The target was a DUF732 domain-containing protein.

Target sequence: MRRALSAALITLALAGCSAPSQSEPQPTTTESKPAVPKVTEEQSADLLKRISPVAPKFTQEEIATNSRYVCAAILQGGSDKALVATVVKHFNRADDPIADTEAAGVVEAIRANGFCQENGAS

Starting nanobody, numbered sequentially along the chain: EVQLVESGGGVVQPGGSLRLSCAASGSISNVSRMAWYRQAPGKQRELVALISSSGKTYSADSVKGRFTISRVNAKDTVYLQMNSLRPEDTALYYCYMLSAEGGKLRFYWGQGTLVTVSS

The two are predicted to dock like this:
């Protein structure tokens, strides 16, 4: 039975090729603010090692992603209080609240990791 | 130097129980988290259970409902009650304490206590 295949030629399925698989505007081309450095796999494993003890329910990928948000605050020259608040915002869980002293330790762990450098000096 | 001292490991039959204890040999400033990790032969060390300074607890799915962590803050002591033990619980169990003070994280590890679940 050979008929159904021809119908698939509705090559017009192309009509769907503009489907809204929209990439949100990627800020990879030009942006007014310095780009937050990406975390390499080696750096990601190191962040996991340093941060997992205060954030045990976060995955390696989540820790790397959240560390980039903290890095943005570091590169913007945030005060110690602002940096702590940023860690709390991204690493806090209702079932595992992070204390301010622990959050300060996360900032130091991110600095010690070294991925967070201006101009990609890393 | 402050050291963590574990006790309570041993050999037990499947379905049995053990209680692990761990205490610091001296004072540790601002102990924010206490935990038990384990490492089975040929596997990576894994978190078994953790308890925060507020008393909130977390357990690995593999031990949920069977293991209970508790702490006594005044003595920097942590316990792991292990019930309904299975052969796959056989591992070296490490006590862990985290101090968070002055913007620094300090990690303390015990030497480990062996738990063997064997018929």
């Amino acid at each position: 039975m050979r008929r159904a295949l021809s119908a698939a030629l509705i090559t017009l399925a192309l009509a769907g090729c503009s489907a809204p698989s929209q990439s949100e505007p990627q800020p990879t081309t030009t942006e007014s603010k310095p780009a937050v450095p990406k975390v390499t796999e080696e750096q990601s494993a190191d962040l996991l090692k340093r941060i997992s003890p205060v954030a045990p329910k976060f995955t390696q990928e989540e820790i790397a992603t959240n560390s980039r948000y903290v890095c943005a605050a570091i590169l913007q020259g945030g005060s110690d209080k602002a940096l702590v608040a940023t860690v709390v915002k991204h690493f806090n869980r209702a079932d595992d609240p992070i204390a301010d002293t622990e959050a300060a330790g996360v900032v130091e762990a991110i600095r010690a990791n070294g991925f967070c450098q201006e101009n990609g000096a890393s | 130097e402050v050291q963590l001292v574990e006790s309570g490991g041993g050999v037990v039959q499947p379905g049995g129980s053990l209680r692990l204890s761990c205490a610091a040999s001296g004072s540790i400033s601002n102990v924010s988290r206490m935990a038990w990790y384990r490492q089975a032969p040929g596997k990576q060390r894994e978190l078994v259970a953790l308890i925060s300074s507020s008393g909130k607890t977390y357990s690995a799915d593999s031990v949920k409902g069977r293991f209970t962590i508790s702490r006594v803050n005044a003595k920097d002591t942590v316990y792991l009650q292990m019930n309904s033990l299975r052969p796959e619980d056989t591992a070296l169990y490490y006590c862990y304490m985290l101090s968070a003070e002055g913007g620094k994280l300090r990690f303390y590890w015990g030497q480990g206590t062996l738990v063997t679940v064997s018929s």

All structures and binding effects described here were computed, and none was measured.

The first round made G103N and L105F in the binder's CDR3, and the predicted effect was negative. Both substitutions added bulk, but neither the starting design nor the variant could be placed reliably on the target, so contacts offered no explanation. The starting design remained the baseline.

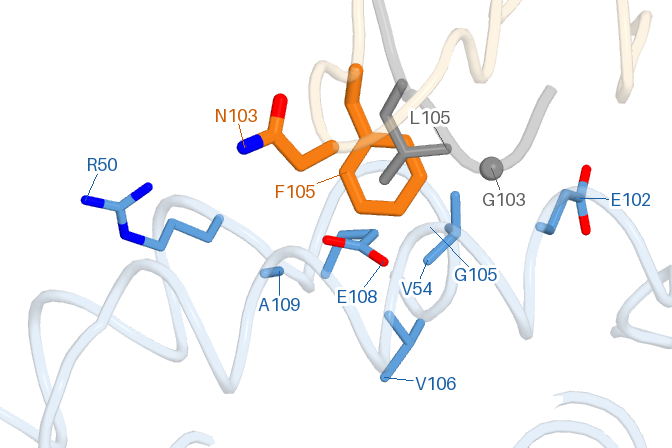
L105F and G103N, with old side chains in gray, new ones in orange, and target residues including Val54, Glu102 and Gly105 in blue. Dashes in these pictures mark polar contacts in a single prediction; the discussion ignores those that don't recur across predictions.

Next came S32V in CDR1 with Y96K, L98E and F107V in CDR3, a set that ranked lower. It removed two aromatic rings and introduced two charges. The binding geometry stayed uncertain, leaving the cause unknown.

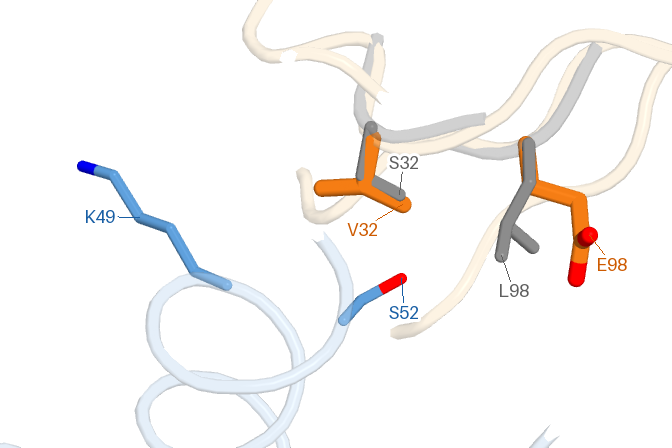
L98E and S32V near target Lys49 and Ser52, with the old binder superimposed on the new pose.

With K56R in CDR2 and L98R in CDR3, predicted affinity was lower. One substitution preserved a positive charge and the other put a charge in place of a hydrophobic side chain, but again there was no dependable interface to interpret.

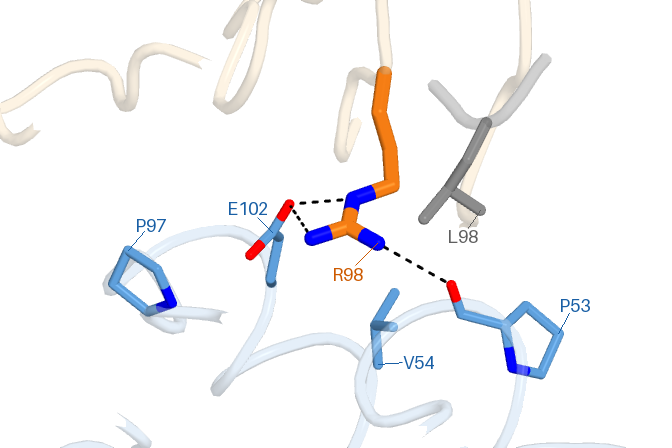
L98R with target Pro53, Val54, Pro97 and Glu102.

Round four paired N30T in CDR1 with G103M and ranked below the baseline. Methionine offered hydrophobic surface that glycine lacked, yet no convincing binding mode emerged, and the pair was dropped.

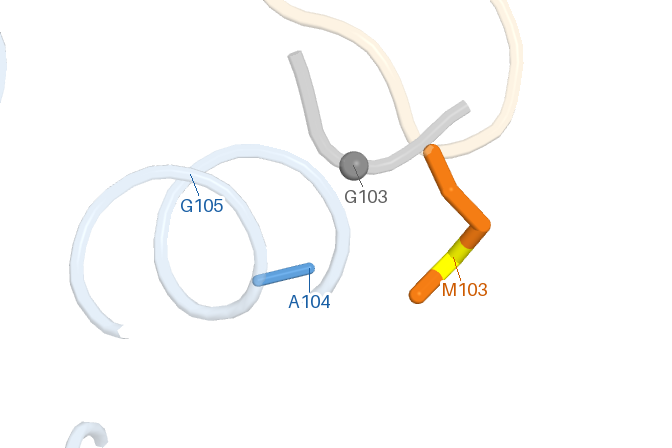
G103M beside target Ala104 and Gly105.

Round five combined S54V in CDR2 with Y96F, A100G and K104R in CDR3, and the predicted effect was positive. The nanobody now had a well-defined position on the target. Its Phe96 rested against target Pro53, while Gly100 and Arg104 only grazed target Thr101 and Gly105, respectively. Binder Val54 made no consistent contact.

Aromatic rings pack well against proline, and losing the tyrosine hydroxyl may have suited that nonpolar spot, though no single substitution could be credited. All four entered the new baseline.

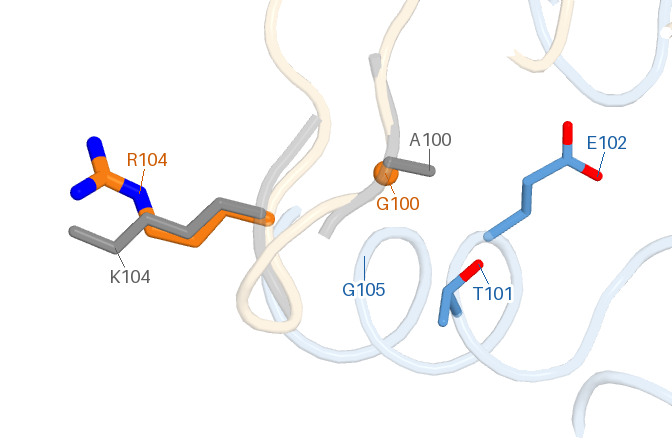
A100G and K104R with target Thr101, Glu102 and Gly105.

On that background, F96W and L98I lowered predicted affinity. Tryptophan still packed against target Pro53, as phenylalanine had. However, binder Leu98 had sat against target Pro53 and Val54, and isoleucine only brushed them. Branching closer to the backbone may have loosened the fit, although the larger ring at 96 could also have contributed. Neither was kept.

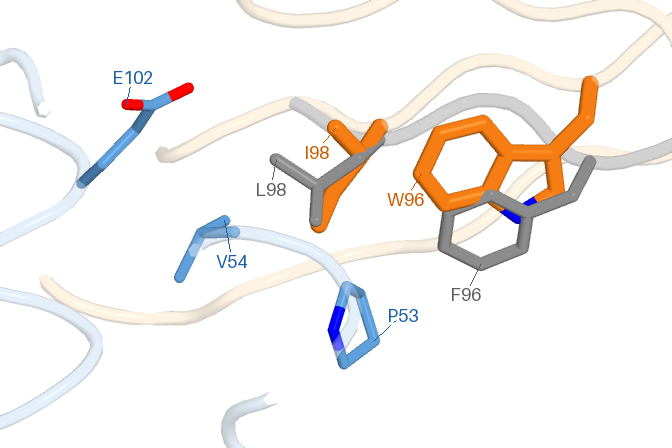
L98I and F96W with target Pro53, Val54 and Glu102.

Round seven tried S32K and Y58M, with a strongly negative predicted effect. Binder Ser32 had hydrogen-bonded to target Glu102, and Tyr58 in CDR2 had lain against target Lys57. The variant no longer docked reliably. Lysine near a glutamate might look attractive, but it may have been too long for the space, or the lost aromatic ring may have mattered more.

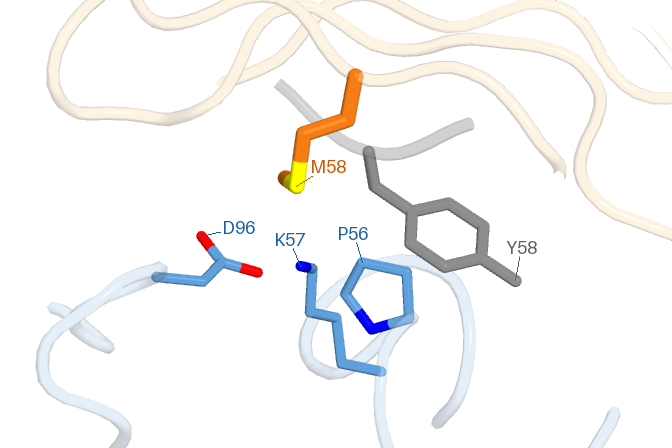
Y58M with target Pro56, Lys57 and Asp96.

A variant carrying L50K, Y58F, F96Y and L98A ranked far lower. In the baseline, binder Leu50 contacted target Pro56, Tyr58 met target Lys57, and Phe96 and Leu98 together covered target Pro53 and Val54. No trustworthy pose remained afterward. Adding a charge and shortening a leucine plausibly disrupted this largely hydrophobic patch, but those effects could not be separated from the two hydroxyl changes.

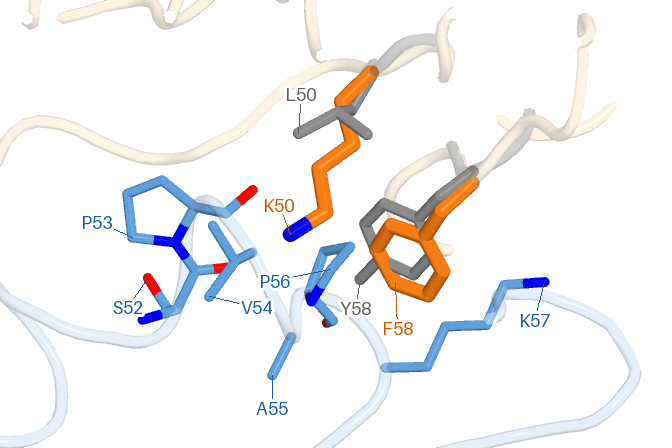
L50K and Y58F overlaid on the baseline pose, beside the target stretch from Ser52 to Lys57.

Predicted affinity also fell sharply with L50V, G100P, R104L and L105I. Binder Leu105 had nestled against target Val54, Glu102 and Gly105, and Leu50 against target Pro56, whereas Gly100 and Arg104 had made only marginal contact. The variant's placement was uncertain. Replacing both leucines with beta-branched residues may have spoiled their fit, and proline may have constrained CDR3 unfavorably.

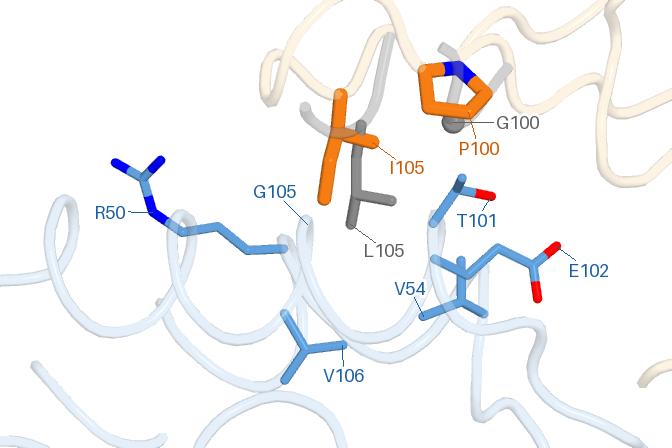
L105I and G100P with target residues including Val54, Thr101, Glu102 and Gly105.

Round ten brought S32N and L105Y, and it ranked far below the baseline. Both original side chains had contacted target Glu102, the serine through a hydrogen bond. Their larger replacements may have crowded that target helix, although the model was too uncertain to show new contacts.

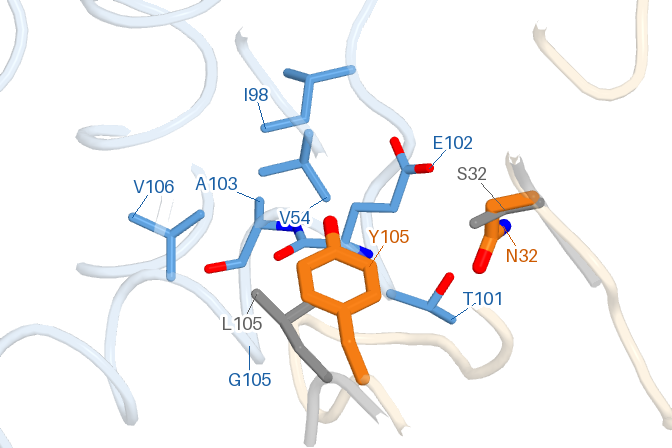
L105Y and S32N overlaid on the baseline pose, with target residues including Val54, Glu102 and Val106.

For L50S, G103K, L105H and F107Y, the predicted effect was strongly negative. Binder Phe107 had packed against target Arg50 and Pro53, and Gly103 had skimmed target Ala104, Gly105 and Glu108. The variant had no dependable binding mode. Making two packing leucines polar was a plausible cause, as was placing lysine so near the helix. The round five design remained the baseline.

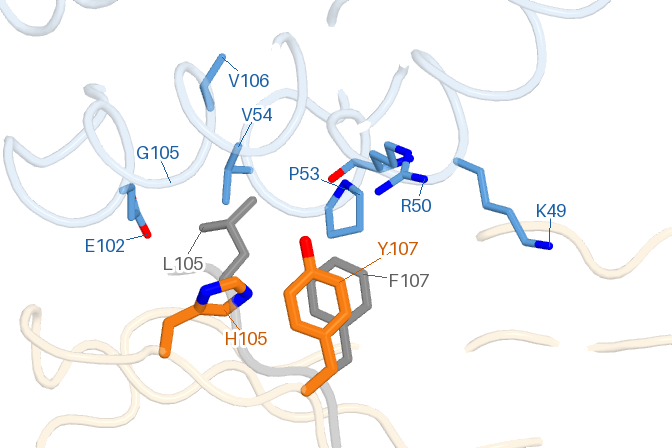
L105H and F107Y overlaid on the baseline pose, with target residues including Arg50, Pro53, Val54 and Glu102.

Round twelve paired S53R in CDR2 with F107Y, and predicted affinity was much higher. Tyr107 kept the packing against target Arg50 and added a hydrogen bond to its backbone, while giving up contact with target Pro53. Neither serine nor arginine at binder position 53 touched the target consistently. Elsewhere, binder Leu105 exchanged target Val54 for Val106, and binder Lys56 lost both a hydrogen bond to the target's Ala94 backbone and its packing against Pro97.

The tyrosine hydrogen bond was the most visible explanation, but arginine might also have helped through longer-range attraction to nearby acidic residues. Both were carried forward. The result also suggested that the previous round's drop had come from the substitutions accompanying F107Y.

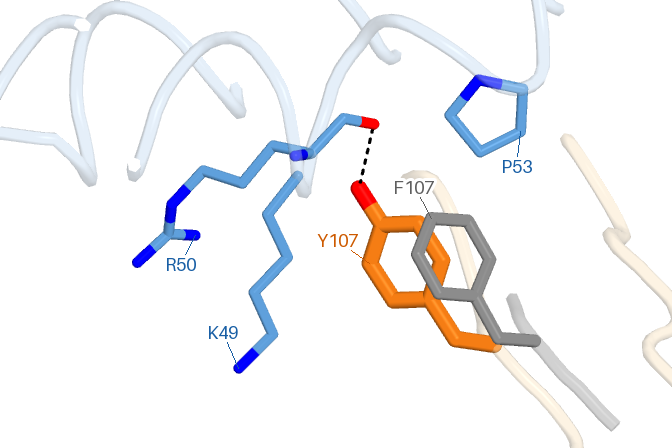
F107Y with target Lys49, Arg50 and Pro53.

Adding S32A and E101S gave a design that ranked higher. Alanine gave up the serine's hydrogen bond and packing with target Glu102, and binder position 101 had no stable contact before or after. Binder Arg53, however, now formed a salt bridge with target Glu102, hydrogen-bonded to the Pro97 backbone and packed against Ala99.

Removing the serine hydroxyl may have freed Glu102 for the arginine, and removing the binder's glutamate may have eased repulsion from an acidic surface. The pair was not separated, and both joined the baseline.

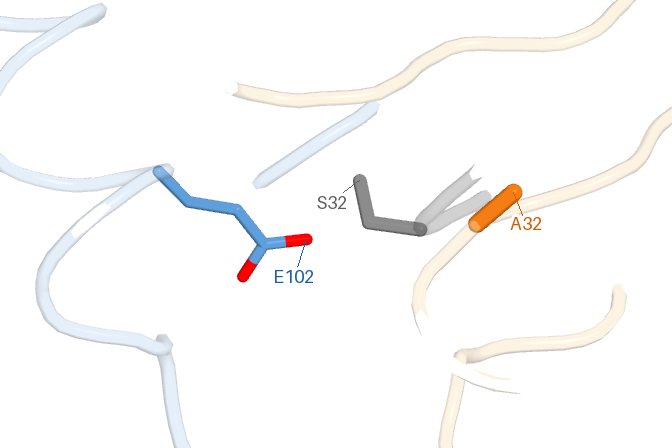
S32A beside target Glu102.

L50W with R53F then had a strongly negative predicted effect. Binder Leu50 had by this point been packing against target Pro53, where tryptophan may have been too bulky. Phenylalanine could supply neither the arginine's salt bridge to target Glu102 nor its hydrogen bond to the Pro97 backbone. The variant could not be positioned with confidence and was discarded.

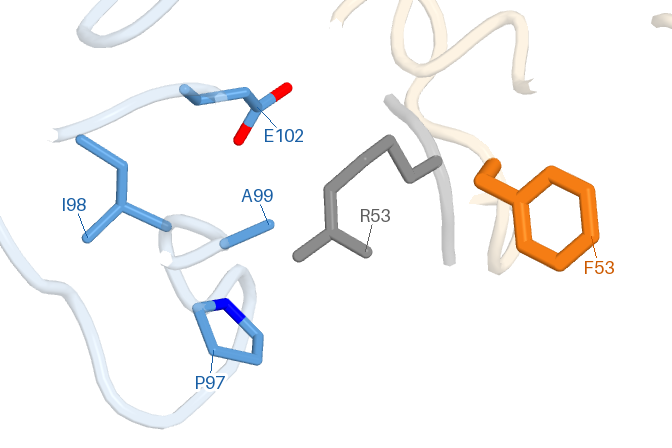
R53F overlaid on the baseline pose, with target Pro97, Ile98, Ala99 and Glu102.

Round fifteen made R33Y, R53Y, F96Y and L105I, and predicted affinity was far lower. Binder Arg33 had packed against target Val54 and formed salt bridges with Asp96 and Glu102, the latter shared with binder Arg53. Tyrosines could not replace those charges, which may explain why the pose became unreliable. The set also altered Phe96, which had met target Pro53, and Leu105, which had met target Val54, Glu102, Gly105 and Val106, so packing could have suffered too.

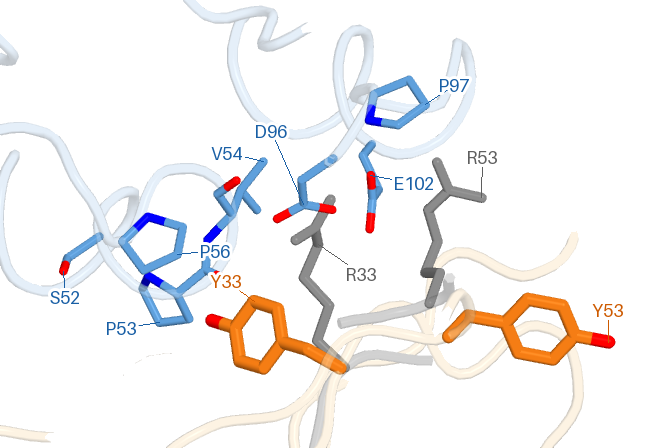
R33Y and R53Y overlaid on the baseline pose, with target residues including Val54, Asp96, Pro97 and Glu102.

The best design overall came from round thirteen and carried S32A, S53R, S54V, Y96F, A100G, E101S, K104R and F107Y. It ranked far higher than the start and had a confidently predicted interface.

Final sequence: EVQLVESGGGVVQPGGSLRLSCAASGSISNVARMAWYRQAPGKQRELVALISRVGKTYSADSVKGRFTISRVNAKDTVYLQMNSLRPEDTALYYCFMLSGSGGRLRYYWGQGTLVTVSS

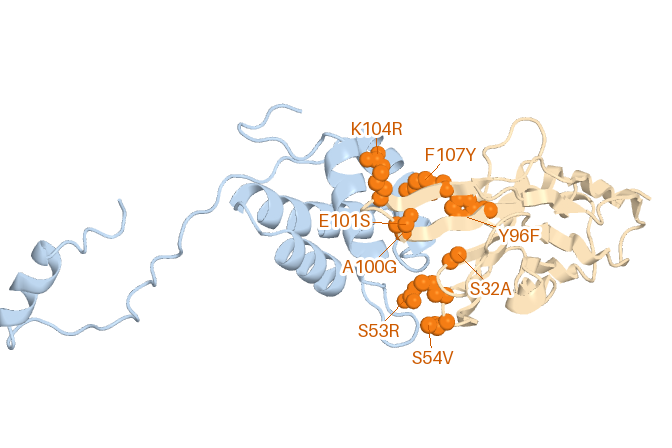
The whole final complex, with the target in pale blue, the binder in pale orange, and side chains that differ from the start as orange spheres.

The predictions favored a binder that met the target's acidic residues with positive charge and hydrogen-bond donors. Arginines at binder positions 33 and 53 engaged target Glu102, with Arg33 also reaching Asp96. Binder Lys56 paired with target Asp95, while Ser52 and Tyr58 hydrogen-bonded to target Asp96.

They also favored closely fitted hydrophobic side chains over target Pro53 and Val54 and the neighboring helix: leucines at binder positions 50, 98 and 105, and phenylalanine at 96. Tyrosine at 107 supplied both packing and a backbone hydrogen bond at target Arg50. Binder Val54 and Arg104 added packing against target Pro97 and Glu108, respectively, and position 32 fared best in designs that kept it small.

The changes to avoid were aromatic replacements for Arg33 and Arg53, larger residues at 32, and changes in the shape or polarity of the three leucines. Because every round changed several residues, these predicted preferences rested on combinations and contacts rather than isolated tests.